# Nanobody design against 6-phospho-beta-glucosidase

The target was 6-phospho-beta-glucosidase from Enterobacteriaceae, an enzyme that cleaves phosphorylated sugars, and the chain used here may represent only part of the protein. The site combined a charged helix, the loop following it, a largely nonpolar strand and the two ends of the chain.

Target sequence: MSQKLKVVTIGGGSSYTPELLEGFIKRYHELPVSELWLVDVEGGKAKLDIIFDLCQRMIDNAGVPMKLYKTLDRREALKDADFVTTQLRVGHYPRANWMNVFH

Starting nanobody sequence: QVQLQESGGGLVQAGGSLRLSCAGSGRTDDIILVAWFRQAPGKEREFVSSINFGNGRKVYRDSVKGRFTIARDNAANAVYLQMNSLKPEDTAVYYCAAVDLDTADFYWGQGTQVTVSS

The predicted pose of the binder on its target:
């Protein structure tokens, strides 16, 4: 895919978000996600901020040109989304190949 | 509160065409994104195409680009997938999915079978 892609993750303050991001980073050349938006609710803000900081360090370390955003306003995030994910269960549940879902 | 129903599947020879329909009912006013997925026997469900209702952007899986066209009919409250130049590898159950802008809820249809014979 040659398009710039916006992915929105609902419940982005989840402890599973770094595993999701690791997958996007590893497959960046196949699926160049240009924007990743982490969305949560007010009650999840503290964890969202922690997860965001970790994910930003992962992106910086990998050197991929992916922009990371966080917001409590899901309408702002979803308005222009190309793909939406919610409550990813990578590594704790029967596996689905999320790249196949996206591709 | 949103129900999606796919239709338009069937048996077709390779090189043929089908048009799938994803009809929405219930509280559809806030649906922002509709996508088609497909699942062949023994395989994972895979993305086919999507359309964002806010900005009109369309995304296609590379293997269908140029053969499939996604389109919205707002008056009919439906999304269509026009499938041309069909190949046996397009054989699958096709599902539509919708995302609500306000709640971020996901809704799935029950699927429609597409069978492409060689």
């Amino acid at each position: 895919m040659s398009q710039k892609l916006k992915v929105v993750t609902i419940g982005g303050g989840s402890s599973y978000t770094p595993e999701l991001l690791e997958g996007f980073i590893k497959r960046y050349h196949e699926l160049p996600v240009s924007e990743l938006w982490l969305v949560d609710v007010e009650g999840g803000k503290a964890k969202l901020d922690i997860i965001f900081d970790l994910c930003q360090r992962m992106i910086d370390n990998a050197g991929v040109p992916m922009k990371l955003y966080k917001t409590l306003d899901r309408r702002e995030a979803l308005k222009d989304a190309d793909f939406v994910t919610t409550q990813l269960r990578v590594g704790h549940y029967p596996r689905a190949n999320w790249m196949n879902v996206f591709h | 509160q949103v129900q999606l129903q796919e239709s338009g599947g069937g048996l077709v020879q390779a090189g043929g065409s089908l048009r799938l329909s994803c009809a929405g009912s219930g509280r559809t006013d806030d649906i922002i994104l509709v996508a088609w997925f497909r699942q062949a026997p023994g395989k994972e469900r895979e993305f086919v195409s999507s359309i964002n209702f806010g900005n009109g952007r369309k995304v296609y899986r590379d293997s269908v680009k140029g053969r499939f066209t996604i389109a919205r009919d707002n008056a009919a409250n439906a999304v269509y997938l026009q499938m041309n130049s069909l190949k046996p590898e397009d054989t699958a159950v096709y599902y539509c999915a919708a995302v609500d802008l306000d709640t971020a809820d996901f809704y799935w249809g029950q699927g429609t079978q597409v069978t492409v014979s060689s």

Residues are numbered sequentially along each chain, not by an antibody scheme. All structures and outcomes described here were computed, and none was measured.

In the starting design, the binder's third antigen-binding loop (CDR3) lay against the target's helix at Arg74, Arg75 and Leu78 and its strand at Val84 and Thr86. CDR1 met target Lys79, while CDR2 engaged the target's loop from Asp80 to Asp82, along with Gln3 and Lys4. Framework phenylalanines covered target Phe83, Val101 and Phe102. This design was the first running best, and each variant was built on and compared with the running best of the time. All replacements were in the binder.

Design 1. Replacing arginine 57 with glycine and leucine 101 with tyrosine was predicted to weaken binding greatly. Arg57 in CDR2 had formed a salt bridge with target Asp82 and a hydrogen bond to the backbone of target Lys4, and Leu101 in CDR3 had rested on target Arg75 and Leu78. Glycine has no side chain to make such bonds, and tyrosine is bulkier than leucine. The variant had no reliable docked structure, and either change could have been responsible.

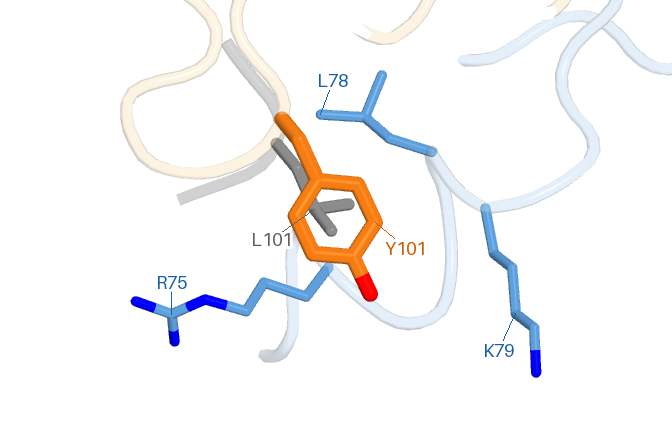
Leucine 101 to tyrosine beside target Arg75, Leu78 and Lys79, with the old side chain in gray, the new one in orange and target residues in blue. Dashes in these pictures mark polar contacts in a single prediction; only those that persist from model to model count as bonds in the text.

Design 2. Leucine 33 to isoleucine, together with arginine 57 to isoleucine, was predicted to destabilize the complex severely. Leu33 in CDR1 had only grazed the target from Ala81 to Val84, whereas Arg57 had supplied the charge that paired with target Asp82. No dependable binding arrangement emerged. Losing the salt bridge seemed the likelier cause, although the pairing left this unproven.

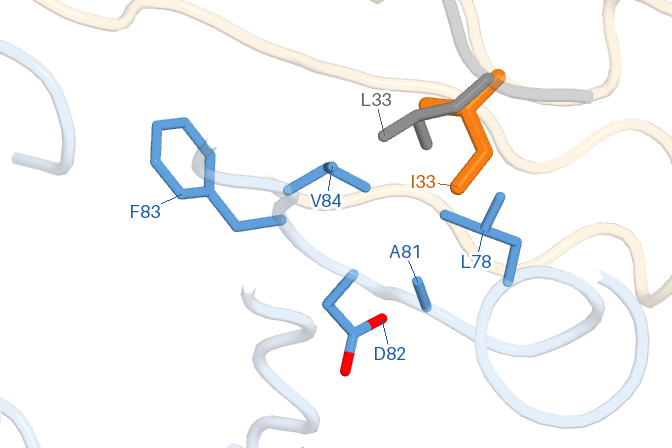
Leucine 33 to isoleucine, laid onto the earlier design's pose, near target Leu78 and Ala81 to Val84.

Design 3. On its own, leucine 101 to tryptophan was predicted to weaken binding. The leucine had fitted against Arg75 and Leu78 on the target helix, but the tryptophan variant could not be placed with confidence. A broad, rigid double ring may have suited that surface less well than a compact aliphatic group. The starting design stayed the running best.

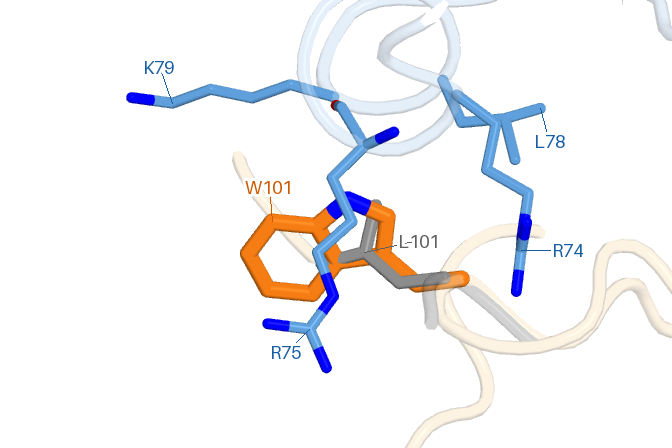
Leucine 101 to tryptophan near target Arg74, Arg75, Leu78 and Lys79.

Design 4. With leucine 101 changed to lysine and threonine 103 to glutamine, the complex was predicted to be far less stable. Thr103 in CDR3 had merely brushed target Arg74, while Leu101 had made nonpolar contact with the helix. The new geometry was uncertain. Lysine would bring positive charge toward target Arg75 and Lys79, a plausible source of repulsion, but the glutamine's share was unknown.

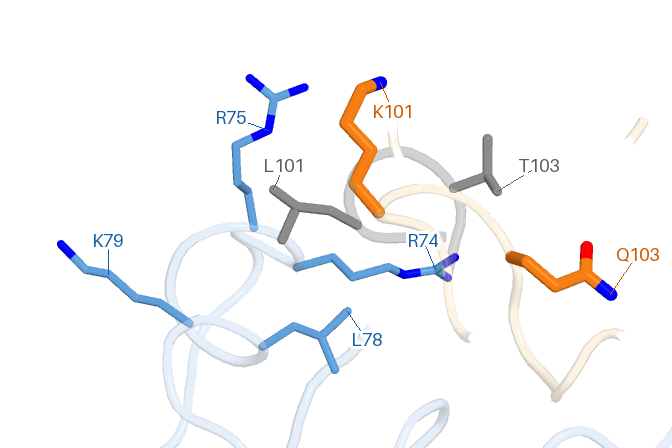
Leucine 101 to lysine and threonine 103 to glutamine, with target Arg74, Arg75, Leu78 and Lys79.

Design 5. Phenylalanine 106 to tyrosine left predicted binding essentially unchanged. This CDR3 ring had lain on target Val84 and Thr86, and with the added hydroxyl it kept only Val84. Elsewhere, binder Ser50 gained a hydrogen bond to the backbone of target Asp82. The position appeared to tolerate some polarity, but the replacement was not kept.

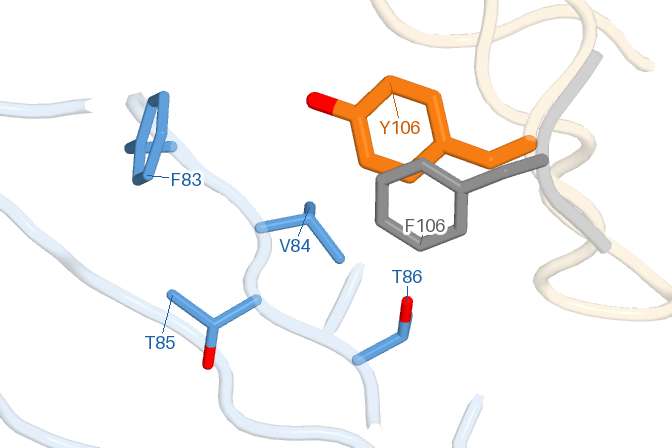
Phenylalanine 106 to tyrosine beside target Phe83, Val84, Thr85 and Thr86.

Design 6. Leucine 33 to proline was predicted to weaken binding sharply. Leu33 had touched the target only lightly from Ala81 to Val84, so lost contacts hardly explained why the variant had no credible placement. Proline restricts the backbone and removes its amide hydrogen, and it may have distorted this end of CDR1.

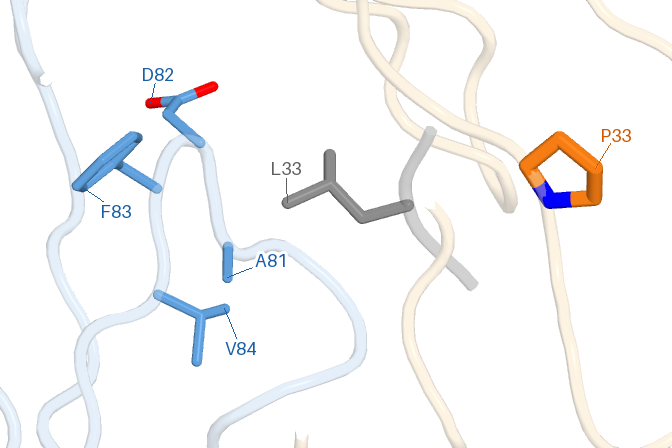
Leucine 33 to proline, laid onto the earlier design's pose, beside target Ala81, Asp82, Phe83 and Val84.

Design 7. Leucine 101 to isoleucine was predicted to stabilize the complex. Isoleucine retained target Arg75 and Leu78 and also reached Lys79. Binder Leu33 settled onto target Phe83 and Val84, and binder Arg45 onto target Val101. Arginine and lysine have hydrocarbon stems beneath their charged tips, so even a basic helix can offer a nonpolar surface. Isoleucine, the same size as leucine but branched closer to the backbone, apparently fitted that surface better. This became the running best.

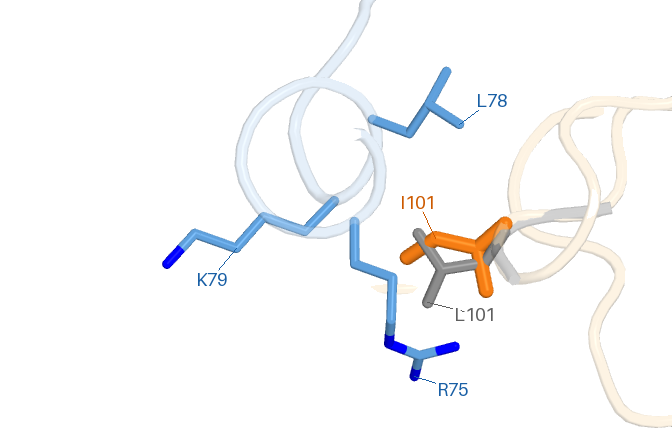
Leucine 101 to isoleucine against target Arg75, Leu78 and Lys79.

Design 8. Changing arginine 57 to tyrosine and lysine 58 to arginine was predicted to destabilize the complex greatly, and left its arrangement unresolved. Arg57 had bonded to target Lys4 and Asp82. Lys58 had bonded to target Gln3 through its own backbone, which arginine could in principle also do. Suspicion therefore fell on the loss of Arg57, as in designs 1 and 2, though it was never replaced alone.

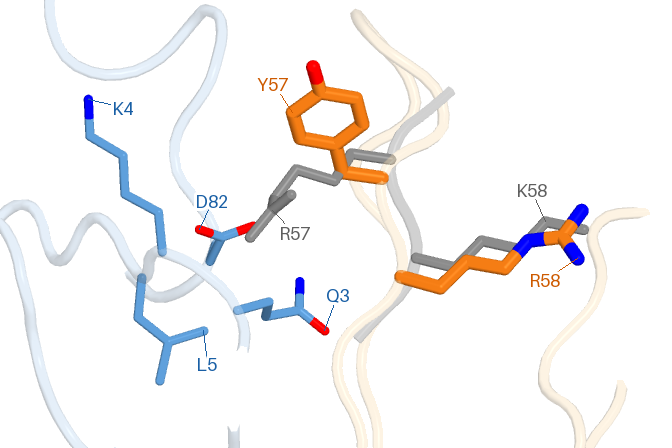
Arginine 57 to tyrosine and lysine 58 to arginine, with target Gln3, Lys4, Leu5 and Asp82.

Design 9. Alanine 35 to asparagine, combined with aspartate 100 to asparagine, was predicted to strengthen binding. Ala35 in CDR1 had made no consistent contact, but the new amide hydrogen-bonded to the backbone of target Asp82. Position 100 in CDR3 only skimmed target Leu78, before and after. Some packing was lost: binder Leu33 left target Val84, Arg45 left target Val101, and Phe106 left target Trp98. The new bond offered an explanation, but removing the charge at 100 could also have mattered. Both replacements entered the running best.

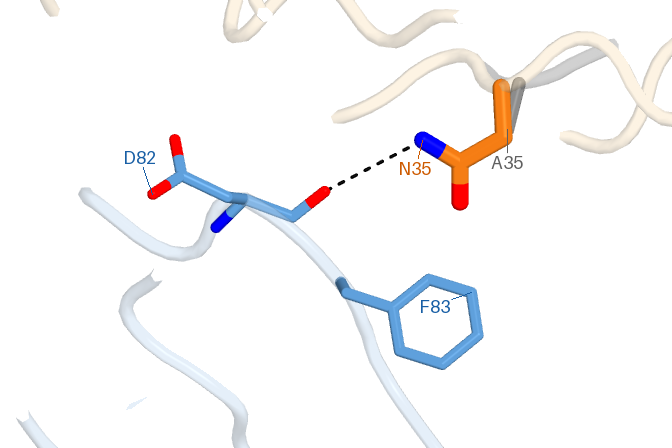
Alanine 35 to asparagine beside target Asp82 and Phe83.

Design 10. Isoleucine 32 to phenylalanine with isoleucine 101 to lysine was predicted to weaken binding substantially. Position 32 in CDR1 shifted from target Lys79 to Leu78 and Ala81. Lys101 kept only a faint touch on target Arg75 and Leu78, and binder Asn52 stopped packing against target Asp80. New contacts, including a hydrogen bond from binder Asn55 to target Asp80, did not compensate. The result fitted a preference for nonpolar packing on the helix, without separating the two changes.

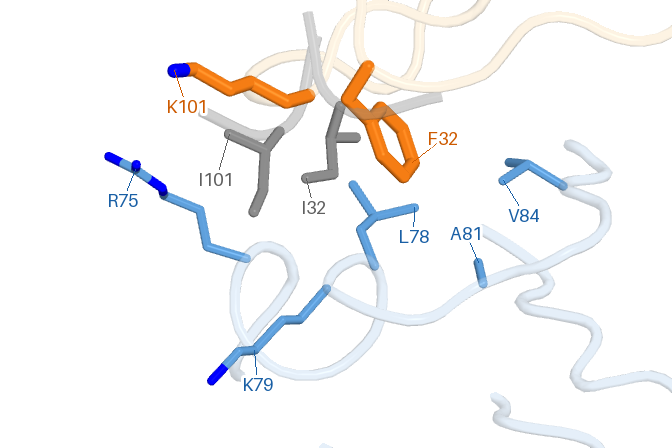
Isoleucine 101 to lysine and isoleucine 32 to phenylalanine, with target Arg75, Leu78, Lys79, Ala81 and Val84.

Design 11. A large loss of stability was predicted for leucine 33 to tyrosine. In the running best, Leu33 sat against target Asp82 and Phe83, but the tyrosine variant yielded no trustworthy complex. The space beside the target's loop was perhaps too tight for an aromatic ring and its hydroxyl.

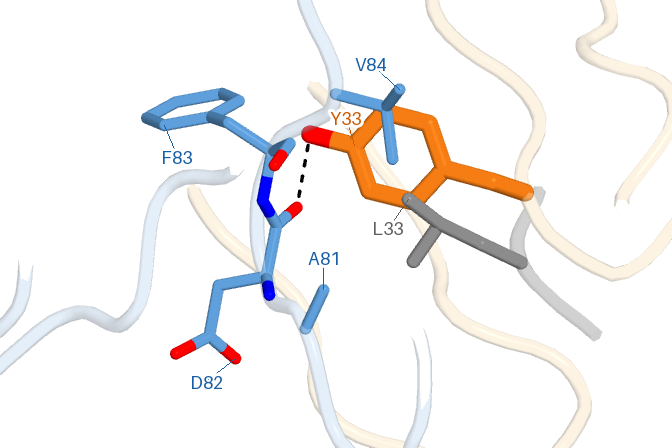
Leucine 33 to tyrosine near target Ala81, Asp82, Phe83 and Val84.

Design 12. Isoleucine 101 to valine was predicted to destabilize the complex. Valine still met target Arg75 but no longer packed against Leu78 or Lys79. It shares isoleucine's branching and lacks just one carbon, so the position seemed to need reach as well as shape.

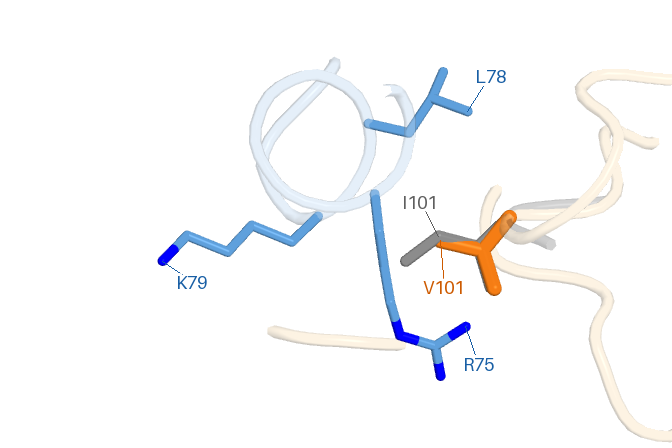
Isoleucine 101 to valine beside target Arg75, Leu78 and Lys79.

Design 13. Binding was predicted to weaken when isoleucine 101 became phenylalanine. The ring covered target Arg75, Leu78 and Lys79, just as isoleucine had. Farther away, binder Glu44 gained contact with target His103, and binder Asp62 traded target Met1 for Ser2. These contacts did not explain the loss. Together with the tryptophan result, it suggested that aromatic side chains fitted less well here, even when they touched the same residues.

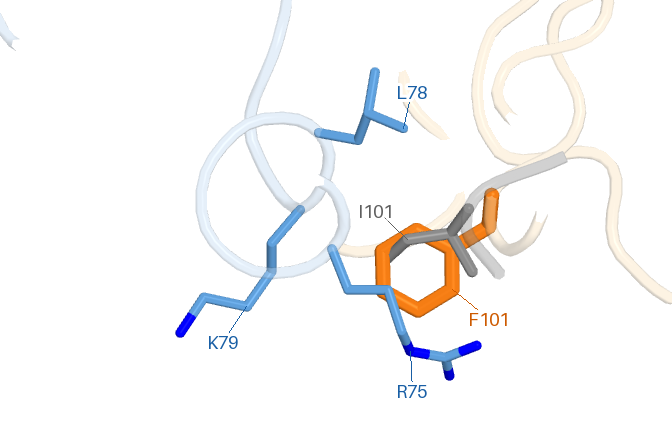
Isoleucine 101 to phenylalanine beside target Arg75, Leu78 and Lys79.

Design 14. Isoleucine 32 to glutamine and asparagine 52 to tryptophan were together predicted to make the complex much less stable. Ile32 had leaned on target Lys79. Asn52 in CDR2 had hydrogen-bonded to the backbone of target Lys79 and Ala81 while resting on Asp80. No convincing pose remained. Tryptophan could hardly copy the small amide's bonds, and glutamine made a nonpolar contact polar, so both were plausible causes.

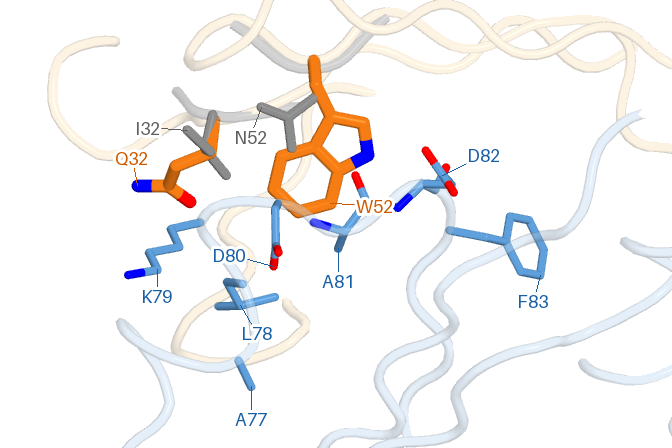
Asparagine 52 to tryptophan and isoleucine 32 to glutamine, laid onto the earlier design's pose, with target Ala77 through Phe83.

Design 15. Replacing serine 50 with alanine and asparagine 52 with glycine was predicted to weaken binding markedly. CDR2 lost Ser50's hydrogen bond to the backbone of target Asp82, and Gly52 kept none of the asparagine's contacts. Binder Ile32 also left target Lys79, and binder Lys58 and Val59 left target Gln3, although binder Phe47 gained target Phe102. These small polar side chains probably helped hold the neighboring interface in register, but their contributions could not be separated.

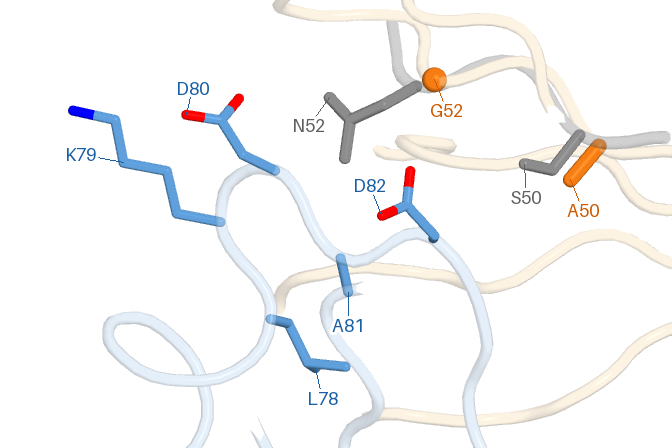
Asparagine 52 to glycine and serine 50 to alanine, with target Leu78, Lys79, Asp80, Ala81 and Asp82.

Design 16. Isoleucine 101 to aspartate was predicted to destabilize the complex strongly. Aspartate formed a salt bridge with target Arg75 and still touched Leu78, but both it and binder Ile32 lost target Lys79. Opposite charge was evidently not enough. A carboxylate is costly to strip of water, and binder Asp102 had already been paired with that arginine, so the new bridge may have been a poor exchange for nonpolar packing.

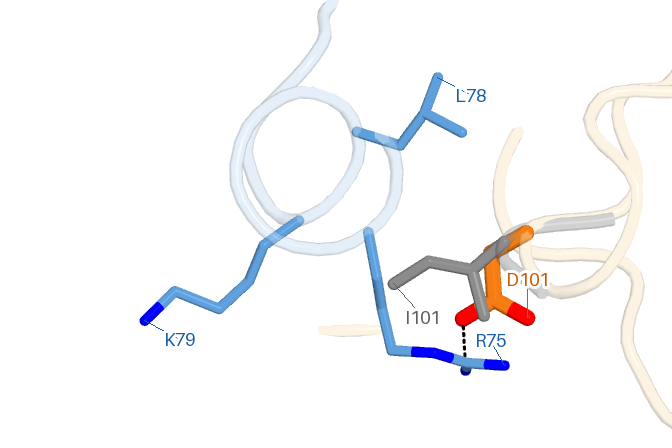
Isoleucine 101 to aspartate beside target Arg75, Leu78 and Lys79.

Design 17. Phenylalanine 106 to glutamine was predicted to strengthen binding. The ring had lain across target Val84, Thr85 and Thr86, whereas glutamine only brushed Val84 and Thr86. The contacts did not account for the gain. Since tyrosine had also given up some packing without penalty, close aromatic contact here seemed dispensable. This became the running best.

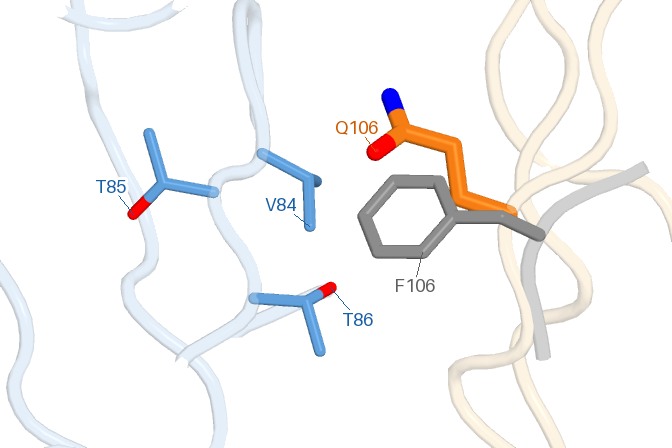
Phenylalanine 106 to glutamine near target Val84, Thr85 and Thr86.

Design 18. For serine 50 to aspartate, the prediction was much weaker binding. Ser50 made only slight contact with target Asp82 in the running best, but the replacement put a negative charge close to that acidic side chain. Repulsion was the likely cause, and a new contact between binder Phe37 and target Val101 did not offset it.

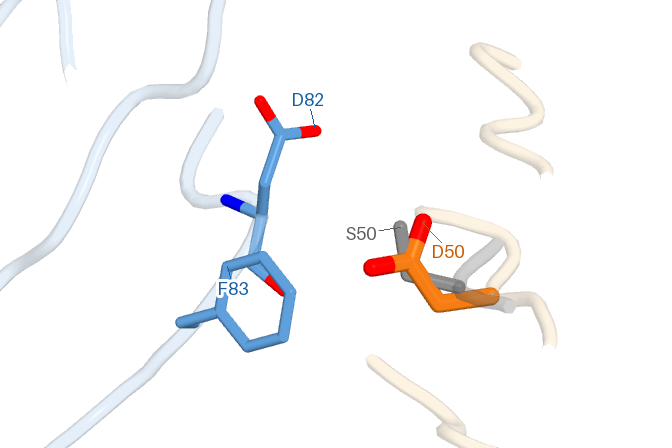
Serine 50 to aspartate beside target Asp82 and Phe83.

Design 19. Leucine 33 to isoleucine with threonine 103 to serine made no appreciable difference to predicted stability. Ile33 kept target Ala81 but lost Asp82 and Phe83, and Ser103 grazed target Arg74 as threonine had. Binder Asn35 gained target Phe83, binder Phe37 moved from target Phe83 to Val101, and binder Ile32 lost target Lys79. Tolerance of Ile33, though in a different background, pointed further toward the Arg57 replacement as the problem in design 2. Neither change was kept.

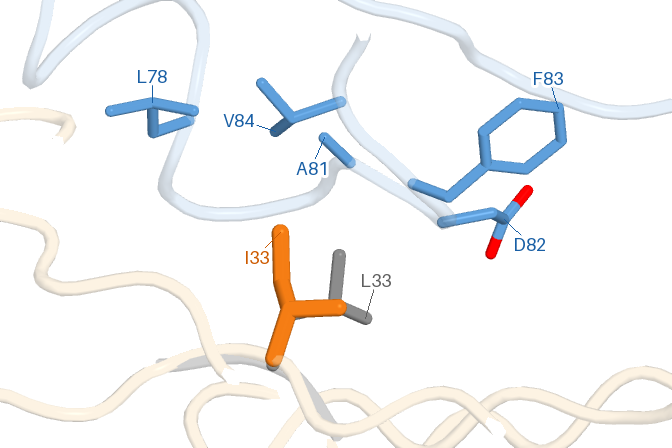
Leucine 33 to isoleucine near target Leu78 and Ala81 to Val84.

The best overall was design 17, which carried alanine 35 to asparagine, aspartate 100 to asparagine, leucine 101 to isoleucine and phenylalanine 106 to glutamine. It was predicted to bind far more strongly than the start, with a confidently modelled interface.

Final nanobody sequence: QVQLQESGGGLVQAGGSLRLSCAGSGRTDDIILVNWFRQAPGKEREFVSSINFGNGRKVYRDSVKGRFTIARDNAANAVYLQMNSLKPEDTAVYYCAAVNIDTADQYWGQGTQVTVSS

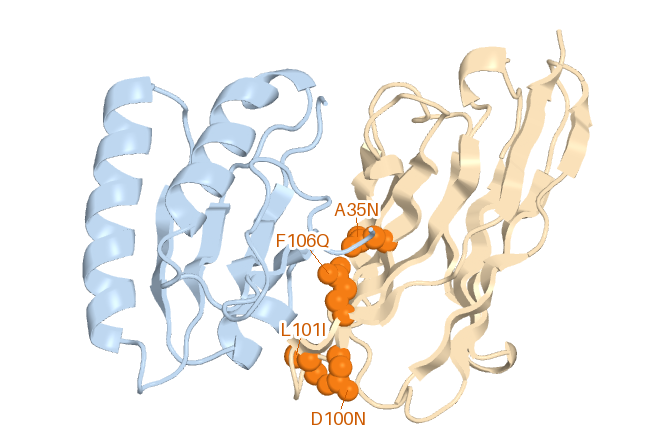
The whole final complex, with the target in pale blue, the binder in pale orange and the side chains that differ from the start as orange spheres.

Against the target's helix, the predictions favored a medium-sized aliphatic side chain at binder position 101, with isoleucine best at covering Arg75, Leu78 and Lys79. Smaller, aromatic and charged alternatives fared worse. Binder Ile32 added packing on target Lys79, and binder Asp102 supplied the salt bridge to target Arg75.

Around the target's loop, the predictions favored Asn52 and Asn35 for hydrogen bonds to the backbone and Arg57 for pairing with Asp82, although that evidence came from paired replacements, as did the case for Asn100. They also favored a small, neutral serine at binder position 50, an aliphatic residue at 33 and glutamine over an aromatic ring at 106. The final model had further, untested support from binder Glu44 pairing with target Arg27 and from binder Tyr60 and Asp62 holding the start of the target chain. The changes to avoid, by these predictions, were negative charge beside target Asp82, proline or tyrosine at binder position 33, and any that gave up the bonds of Asn52 or Arg57.